Side-chain changes in a minibinder against a Synechococcus DUF2555 protein

The target was a DUF2555 domain-containing protein from an unclassified Synechococcus, and the sequence used may be a single domain of it. Its site spanned helical segments, neighbouring loops and an acidic C-terminal tail. All structures and changes in binding described here were predicted by computer, and none was measured in the laboratory.

Target sequence: MASPAITSEQLESFDEASVAVLAQRLEDDDYPNPFAGLGDWHLLRALAIHRPELTRPYVHLIDQEPFDED

Starting 94-residue binder: SNKGKNLTLKEAKEEAKKAVRAIRAGKKSEDELREMVADALDDIIEIAKKNGLSEKLIAMLEMIRQGFPNVPPEYWIYLLMVAWKNLLRAIRNQ

Backbone model:
Amino acid sequence: MASPAITSEQLESFDEASVAVLAQRLEDDDYPNPFAGLGDWHLLRALAIHRPELTRPYVHLIDQEPFDED
Amino acid sequence: SNKGKNLTLKEAKEEAKKAVRAIRAGKKSEDELREMVADALDDIIEIAKKNGLSEKLIAMLEMIRQGFPNVPPEYWIYLLMVAWKNLLRAIRNQ
């Protein structure tokens, strides 16, 4: 399954509030099945590359080693 | 091998960490990485079963275990994160 292309226009449309909504879905695992969150995760990773100021509070959802917490 | 030992939460955590680090390092073949991810998920599922965790959680973990090869390897870290997070939350809520 190939990842959908993410456009500059899509990335520019995000602000602190919309990133927070995206991150909350990923944090809560608010999906009907475990694969349904892949797109949101991909988008958050793209945001971290192109707009890191918006995603800095959410690095634990992206590439942070998930197992640092016991 | 560790057969005959009780699989612990810490051991399952280390297996998952090894898989994530191997994916990030990019030095192993996709087949080798797939086996590592499968082993880590099998350990997570075994822990869930031994702790008597809900059938809903175990079914979700089994969905990841059976389905992860159908998505690109770049997503395997995410799937391991989901599996571990849900296992840990379930254990902490017992």

Initially, the binder's first helix lay against target Phe67, its third against Pro34, and its fourth along a surface that included Leu38, Trp41 and His42. Each design was made from, and compared with, the best design so far.

K13R with N86Q left the binder an about equally good predicted binder. In the first helix, Arg13 still rested on target Phe67 but lacked the backbone hydrogen bond made by lysine. In the fourth, the longer amide of Gln86 preserved the hydrogen bond to target Asp29, with which binder Lys85 gained a salt bridge. The starting design was retained.

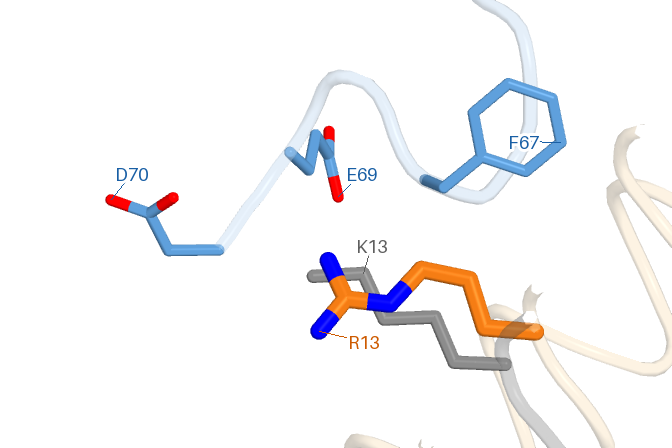
K13R near target Phe67, Glu69 and Asp70, with the old side chain gray, the new one orange and target residues blue. Only one of the repeated predictions is pictured each time, with dashes for its possible hydrogen bonds; the text follows the consensus of the predictions, so the two can differ.

Introducing Y75N and R89K into the fourth helix increased predicted affinity. Tyr75 had lain against target Leu38, Trp41 and His42 and hydrogen-bonded to Ser3; the smaller Asn75 kept the Leu38 contact and hydrogen-bonded to His42. Arg89 had only grazed the target, and Lys89 made no lasting contact. Binder Arg24 also gained a salt bridge to target Asp63. A compact polar group may have suited the histidine, although this pair did not isolate its effect. Both changes were carried forward.

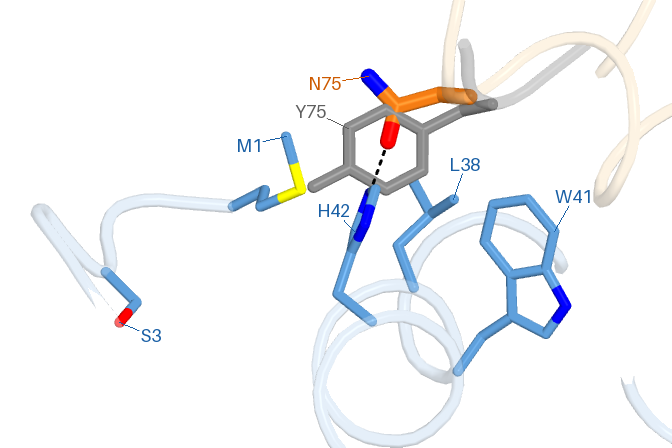
Y75N near target Met1, Ser3, Leu38, Trp41 and His42.

For this binder, Y78D with K85F was predicted to hinder binding severely. Tyr78 had nestled among target Leu26, Gly37, Leu38 and Trp41, whereas Asp78 instead formed a salt bridge with Arg45. Phe85 traded a hydrogen bond to the backbone of target Glu27 for packing against Glu27 and Leu61, and the binder shifted position. Replacing a ring with a charge beside a hydrophobic patch was a plausible cause. The pair was discarded.

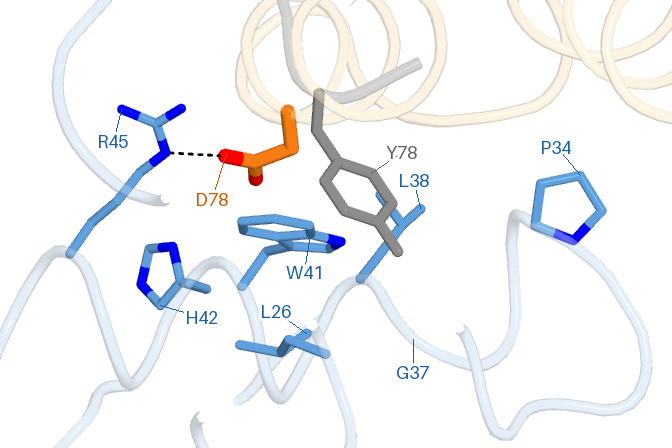
Y78D near target Leu26, Gly37, Leu38, Trp41 and Arg45.

Following N75Y and V82Y, predicted affinity fell below that of the best design so far. Tyr75 regained its contacts with target Ser3 and Trp41. Tyr82 reached Asp29 and Pro34, which valine had only brushed, and hydrogen-bonded to Asp29, while binder Asn86 lost its own bond to that residue. The added bulk may have displaced useful interactions, and neither change was kept.

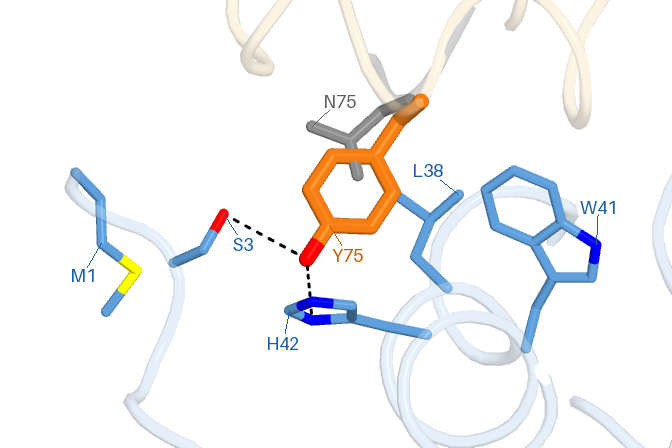
N75Y near target Met1, Ser3, Leu38, Trp41 and His42.

Y78N alone made for a weaker binder in the prediction and was dropped. Asn78 still touched target Leu38 and Trp41 but no longer reached Leu26 or Gly37, and binder Ile77 lost contact with Trp41. A short amide apparently could not fill the space that tyrosine had occupied.

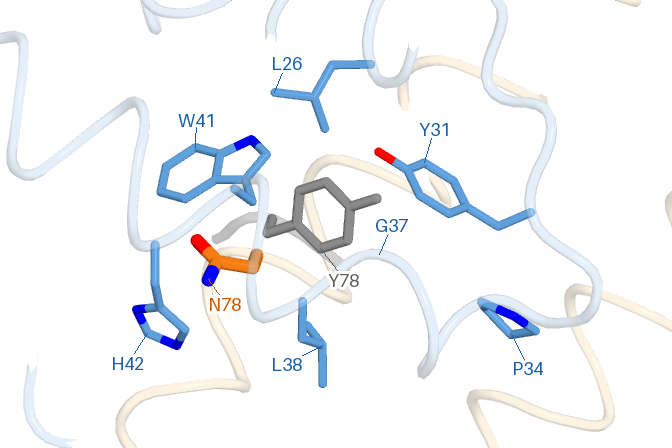
Y78N near target Leu26, Gly37, Leu38 and Trp41.

Introducing E14R and E74N left computed affinity essentially unchanged. Position 14, in the first helix, had no persistent target contact with either charge. In the fourth helix, Glu74 had merely skimmed target Trp41, His42 and Arg45, and Asn74 was similarly marginal. Little contact was at stake, and the pair was not adopted.

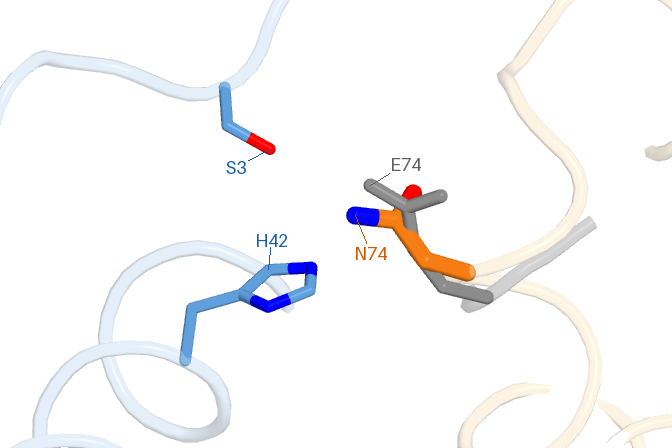
E74N near target Ser3 and His42.

M60Q, in the third helix, was predicted to be neutral for binding. Met60 had leaned on target Pro34, which the more polar glutamine scarcely reached. That contact seemed dispensable, perhaps because binder Met63 and Ile64 also covered the proline. Methionine was retained.

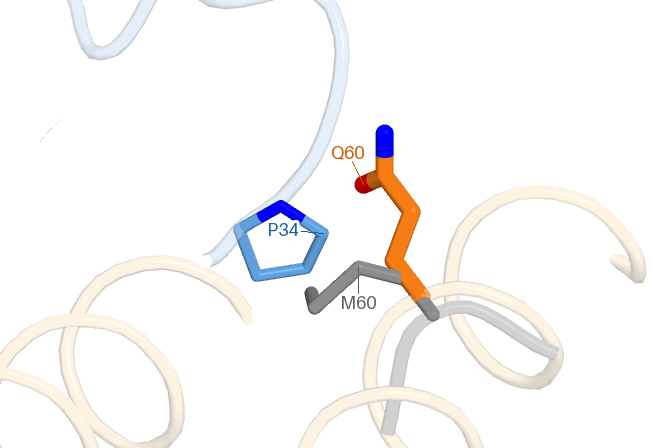
M60Q near target Pro34.

After Y78F and L79I, modelled affinity decreased. Phe78 met the same target residues as tyrosine, and Ile79, like leucine, lay against target Phe35, so the contacts did not explain the result. Either the missing hydroxyl or the β-branched isoleucine, which is less favorable in a helix, could have contributed. Both changes were set aside.

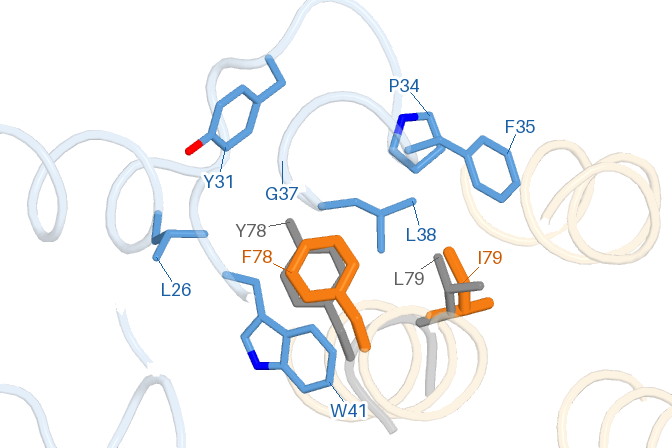
Y78F and L79I near target Leu26, Phe35, Gly37, Leu38 and Trp41.

E74Y yielded a binder predicted to be stronger. Where glutamate had made only glancing contact, Tyr74 packed against target Trp41 and Arg45 and hydrogen-bonded to the arginine. Binder Lys85 also gained a salt bridge to target Asp29. Tyrosine probably suited this spot because it offered a broad ring to both large side chains as well as a polar hydroxyl, a combination that neither glutamate nor asparagine had. This became the best design so far.

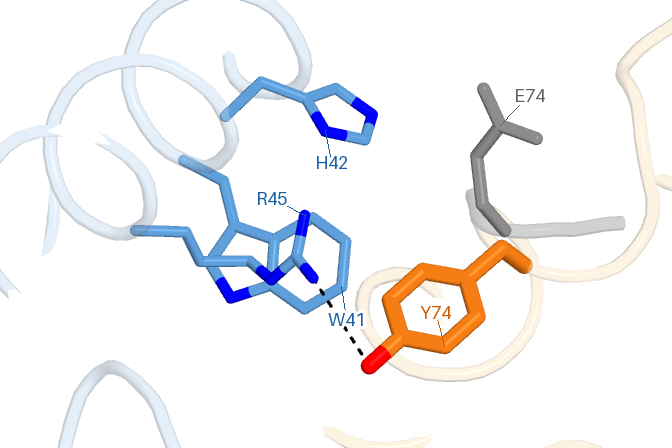
E74Y near target Trp41, His42 and Arg45.

Introducing N75Y on its own decreased predicted affinity. Tyrosine spread across target Leu38, Trp41 and His42 but gave up the hydrogen bond to His42, and the salt bridge between binder Lys85 and target Asp29 disappeared. Tyrosine had made that hydrogen bond in an earlier design that also fared worse, so the ring's bulk may have mattered more than the bond. Asn75 stayed.

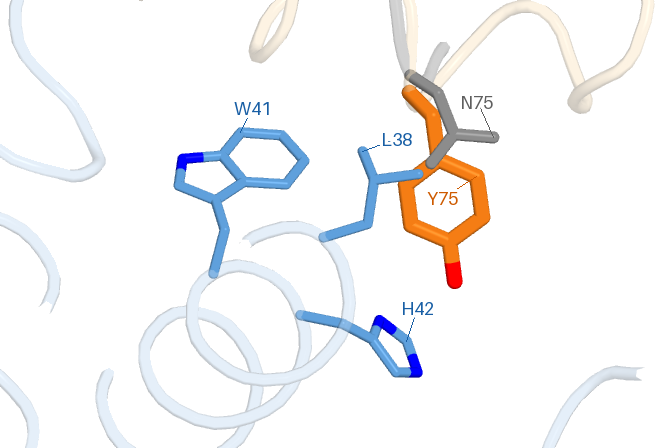
N75Y near target Leu38, Trp41 and His42.

Combining N75Y with Y78H was computed to hinder binding greatly. Tyr75 again exchanged the hydrogen bond to target His42 for wider packing, this time also bonding to Ser3. His78 kept target Leu38 and Trp41 but lost Leu26 and Gly37. The decline exceeded that from N75Y alone, suggesting that a smaller, more polar ring was a poor substitute at position 78. The pair was rejected.

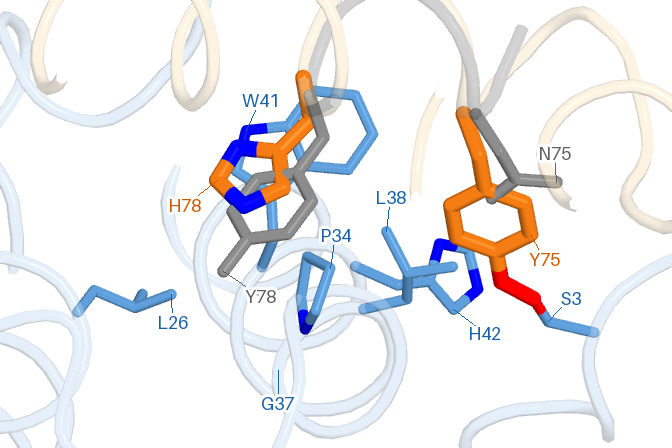
Y78H and N75Y near target Ser3, Leu26, Gly37, Leu38, Trp41 and His42.

With K13I and R24M in the first helix, predicted affinity was maintained. Ile13 lost lysine's packing and backbone hydrogen bond with target Phe67 and only brushed Pro66. Met24 settled against target Asp63, which Arg24 by now hardly touched. Binder Ala16, Lys17 and Trp84 also lost Phe67, with Lys17 meeting Pro66 instead, so the tail seemed able to rearrange at little cost. Neither change was carried forward.

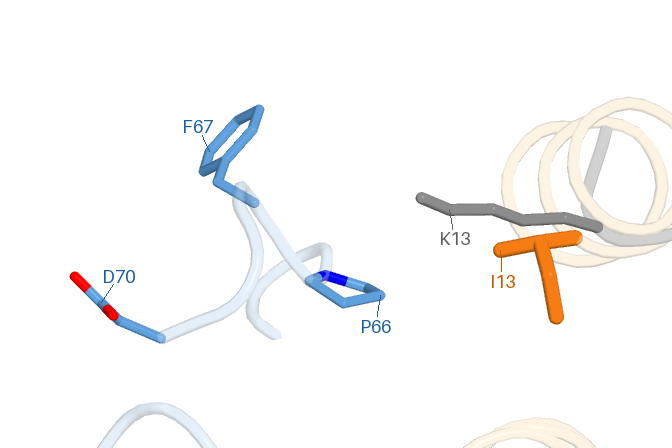
K13I near target Pro66, Phe67 and Asp70.

R24M with K85Q left the binder about as strong in the prediction. Met24 remained peripheral, just reaching target Gln64. Lys85 had bonded to the backbone of target Leu26 and Glu27 and paired with Asp29; Gln85 instead lay against Pro66 and hydrogen-bonded to its backbone. The new partner may have offset those lost. The best design so far was unchanged.

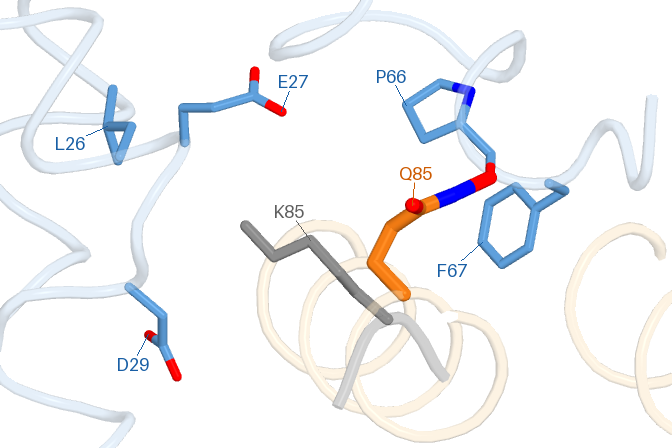
K85Q near target Leu26, Glu27, Asp29, Pro66 and Phe67.

Introducing R24E had no appreciable effect on predicted affinity. Glutamate hydrogen-bonded to target Gln64, where arginine had made only slight contact. Tolerance of a charge reversal beside the acidic tail suggested that the positive charge had contributed little. The change was not kept.

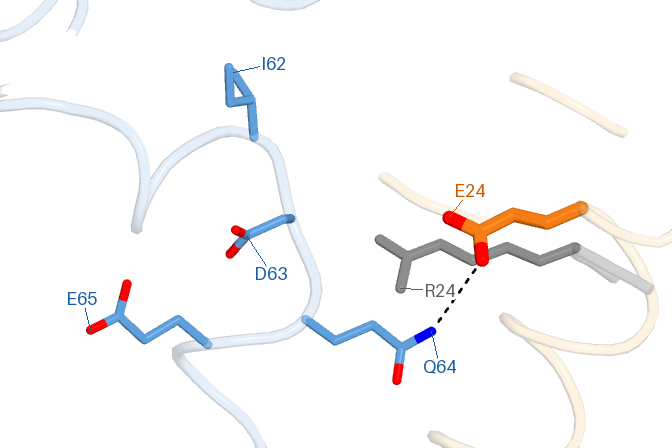
R24E near target Ile62, Asp63, Gln64 and Glu65.

In the fourth helix, M81F was modelled as binding-neutral. Methionine and phenylalanine both rested on target Pro66, so either hydrophobic side chain appeared adequate. Met81 remained.

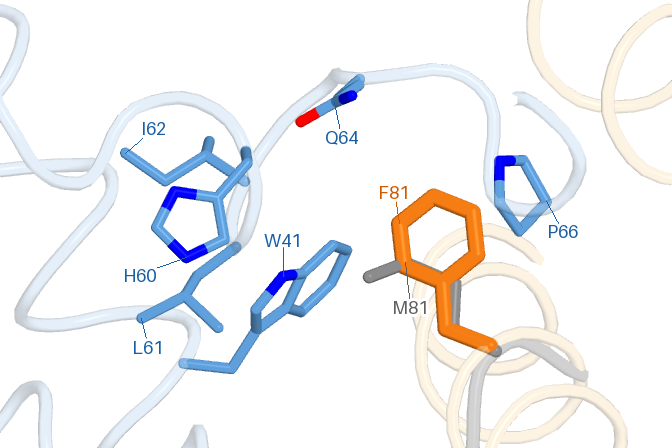
M81F near target Trp41, Ile62, Gln64 and Pro66.

Following Y78L and V82I, predicted affinity dropped sharply. Leu78 kept target Leu38 and Trp41 but contacted His42 and Arg45 in place of Leu26 and Gly37, and Ile82 met Trp41, whereas valine had only grazed Asp29. The binder shifted, and its Tyr74 lost packing against Trp41 and Arg45. Hydrophobicity alone at position 78 may have been insufficient to hold the helix in place, though V82I could have shared responsibility. Both were discarded.

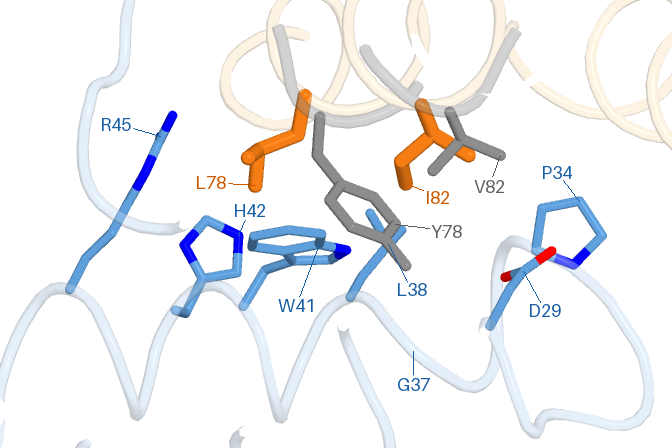
Y78L and V82I near target Asp29, Gly37, Leu38, Trp41, His42 and Arg45.

K17F with R24N produced a stronger predicted binder. Lys17 had touched target Phe67 and formed a salt bridge with Asp68; Phe17 instead packed against Glu65 and Pro66. Asn24 hydrogen-bonded to target Asp63, which arginine had scarcely reached. Binder Lys13 also moved onto Glu65 and Pro66, bonding to the proline's backbone, while Ala16 and Trp84 released Phe67. Aromatic rings pack well against proline, which may have helped, but the two changes were not tested separately. Both were carried forward.

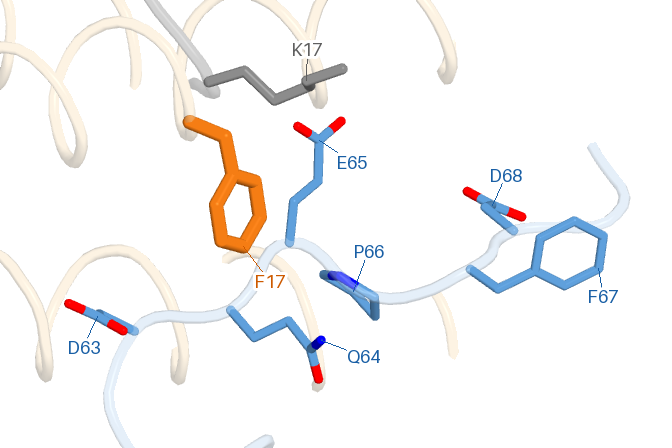
K17F near target Asp63, Gln64, Glu65, Pro66, Phe67 and Asp68.

Introducing F68N into the third helix greatly decreased computed affinity. Binder Phe68 had only lightly touched target Phe35, and asparagine made no stable contact. Further away, binder Phe17 lost target Pro66, and Lys13 and Arg21 lost Glu65. The small direct contact hardly accounted for this, so the ring may have supported the binder's own fold. Phenylalanine was retained.

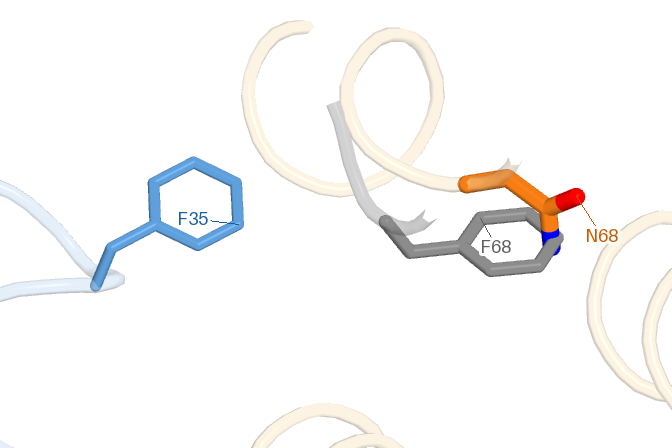
F68N near target Phe35.

For this binder, K13M with N70S was predicted to hinder binding markedly. Met13 lay against target Phe67, abandoning lysine's contacts with Glu65 and Pro66, including the backbone hydrogen bond. Position 70, in the third helix, had no lasting target contact before or after. Lysine may have become important once the tail had rearranged, since arginine and isoleucine were tolerated earlier, but an indirect effect of N70S could not be excluded. The pair was dropped.

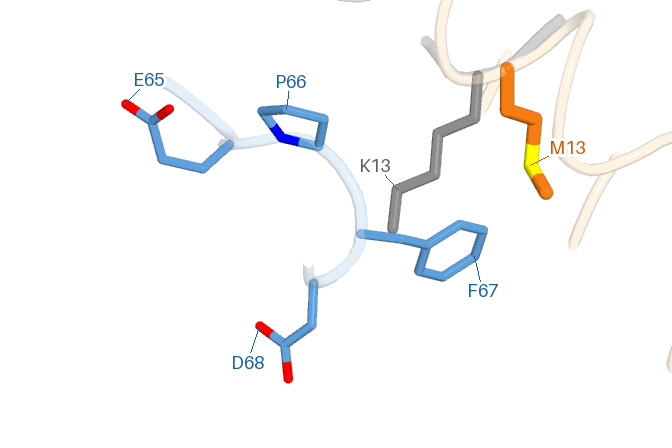
K13M near target Glu65, Pro66, Phe67 and Asp68.

The best design overall carried K17F, R24N, E74Y, Y75N and R89K. It was predicted to bind far better than the starting design, with a confidently modelled interface.

Final binder sequence: SNKGKNLTLKEAKEEAFKAVRAINAGKKSEDELREMVADALDDIIEIAKKNGLSEKLIAMLEMIRQGFPNVPPYNWIYLLMVAWKNLLKAIRNQ

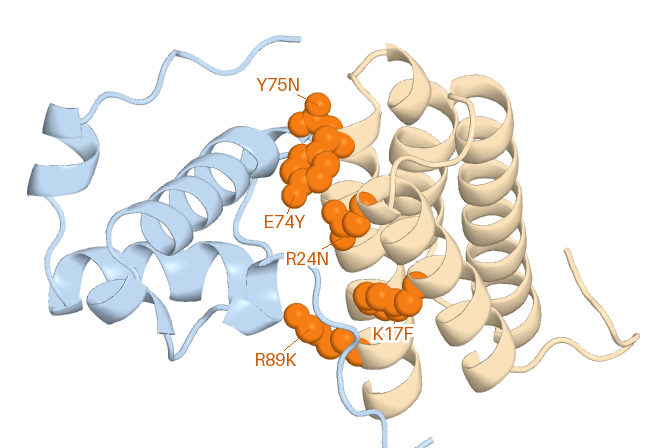
The final complex, with the target pale blue, the binder pale orange and side chains differing from the start as orange spheres.

The predictions favored an interface centered on the binder's fourth helix: tyrosine at 78 against target Leu26, Gly37, Leu38 and Trp41, tyrosine at 74 against Trp41 and Arg45, and a small polar asparagine at 75 beside His42. Hydrophobic binder residues covered target Pro34 and Phe35, and an amide at 86 bonded to Asp29. Along the target's tail, they favored binder Lys13 and Phe17 against Glu65 and Pro66, accompanied by Arg21 paired with Glu65 and Asn24 bonded to Asp63. Binder positions 24, 60 and 81 tolerated some variation. The predictions argued against tyrosine at 75, smaller or charged residues at 78, and a small polar replacement for binder Phe68, however slight its contact with the target.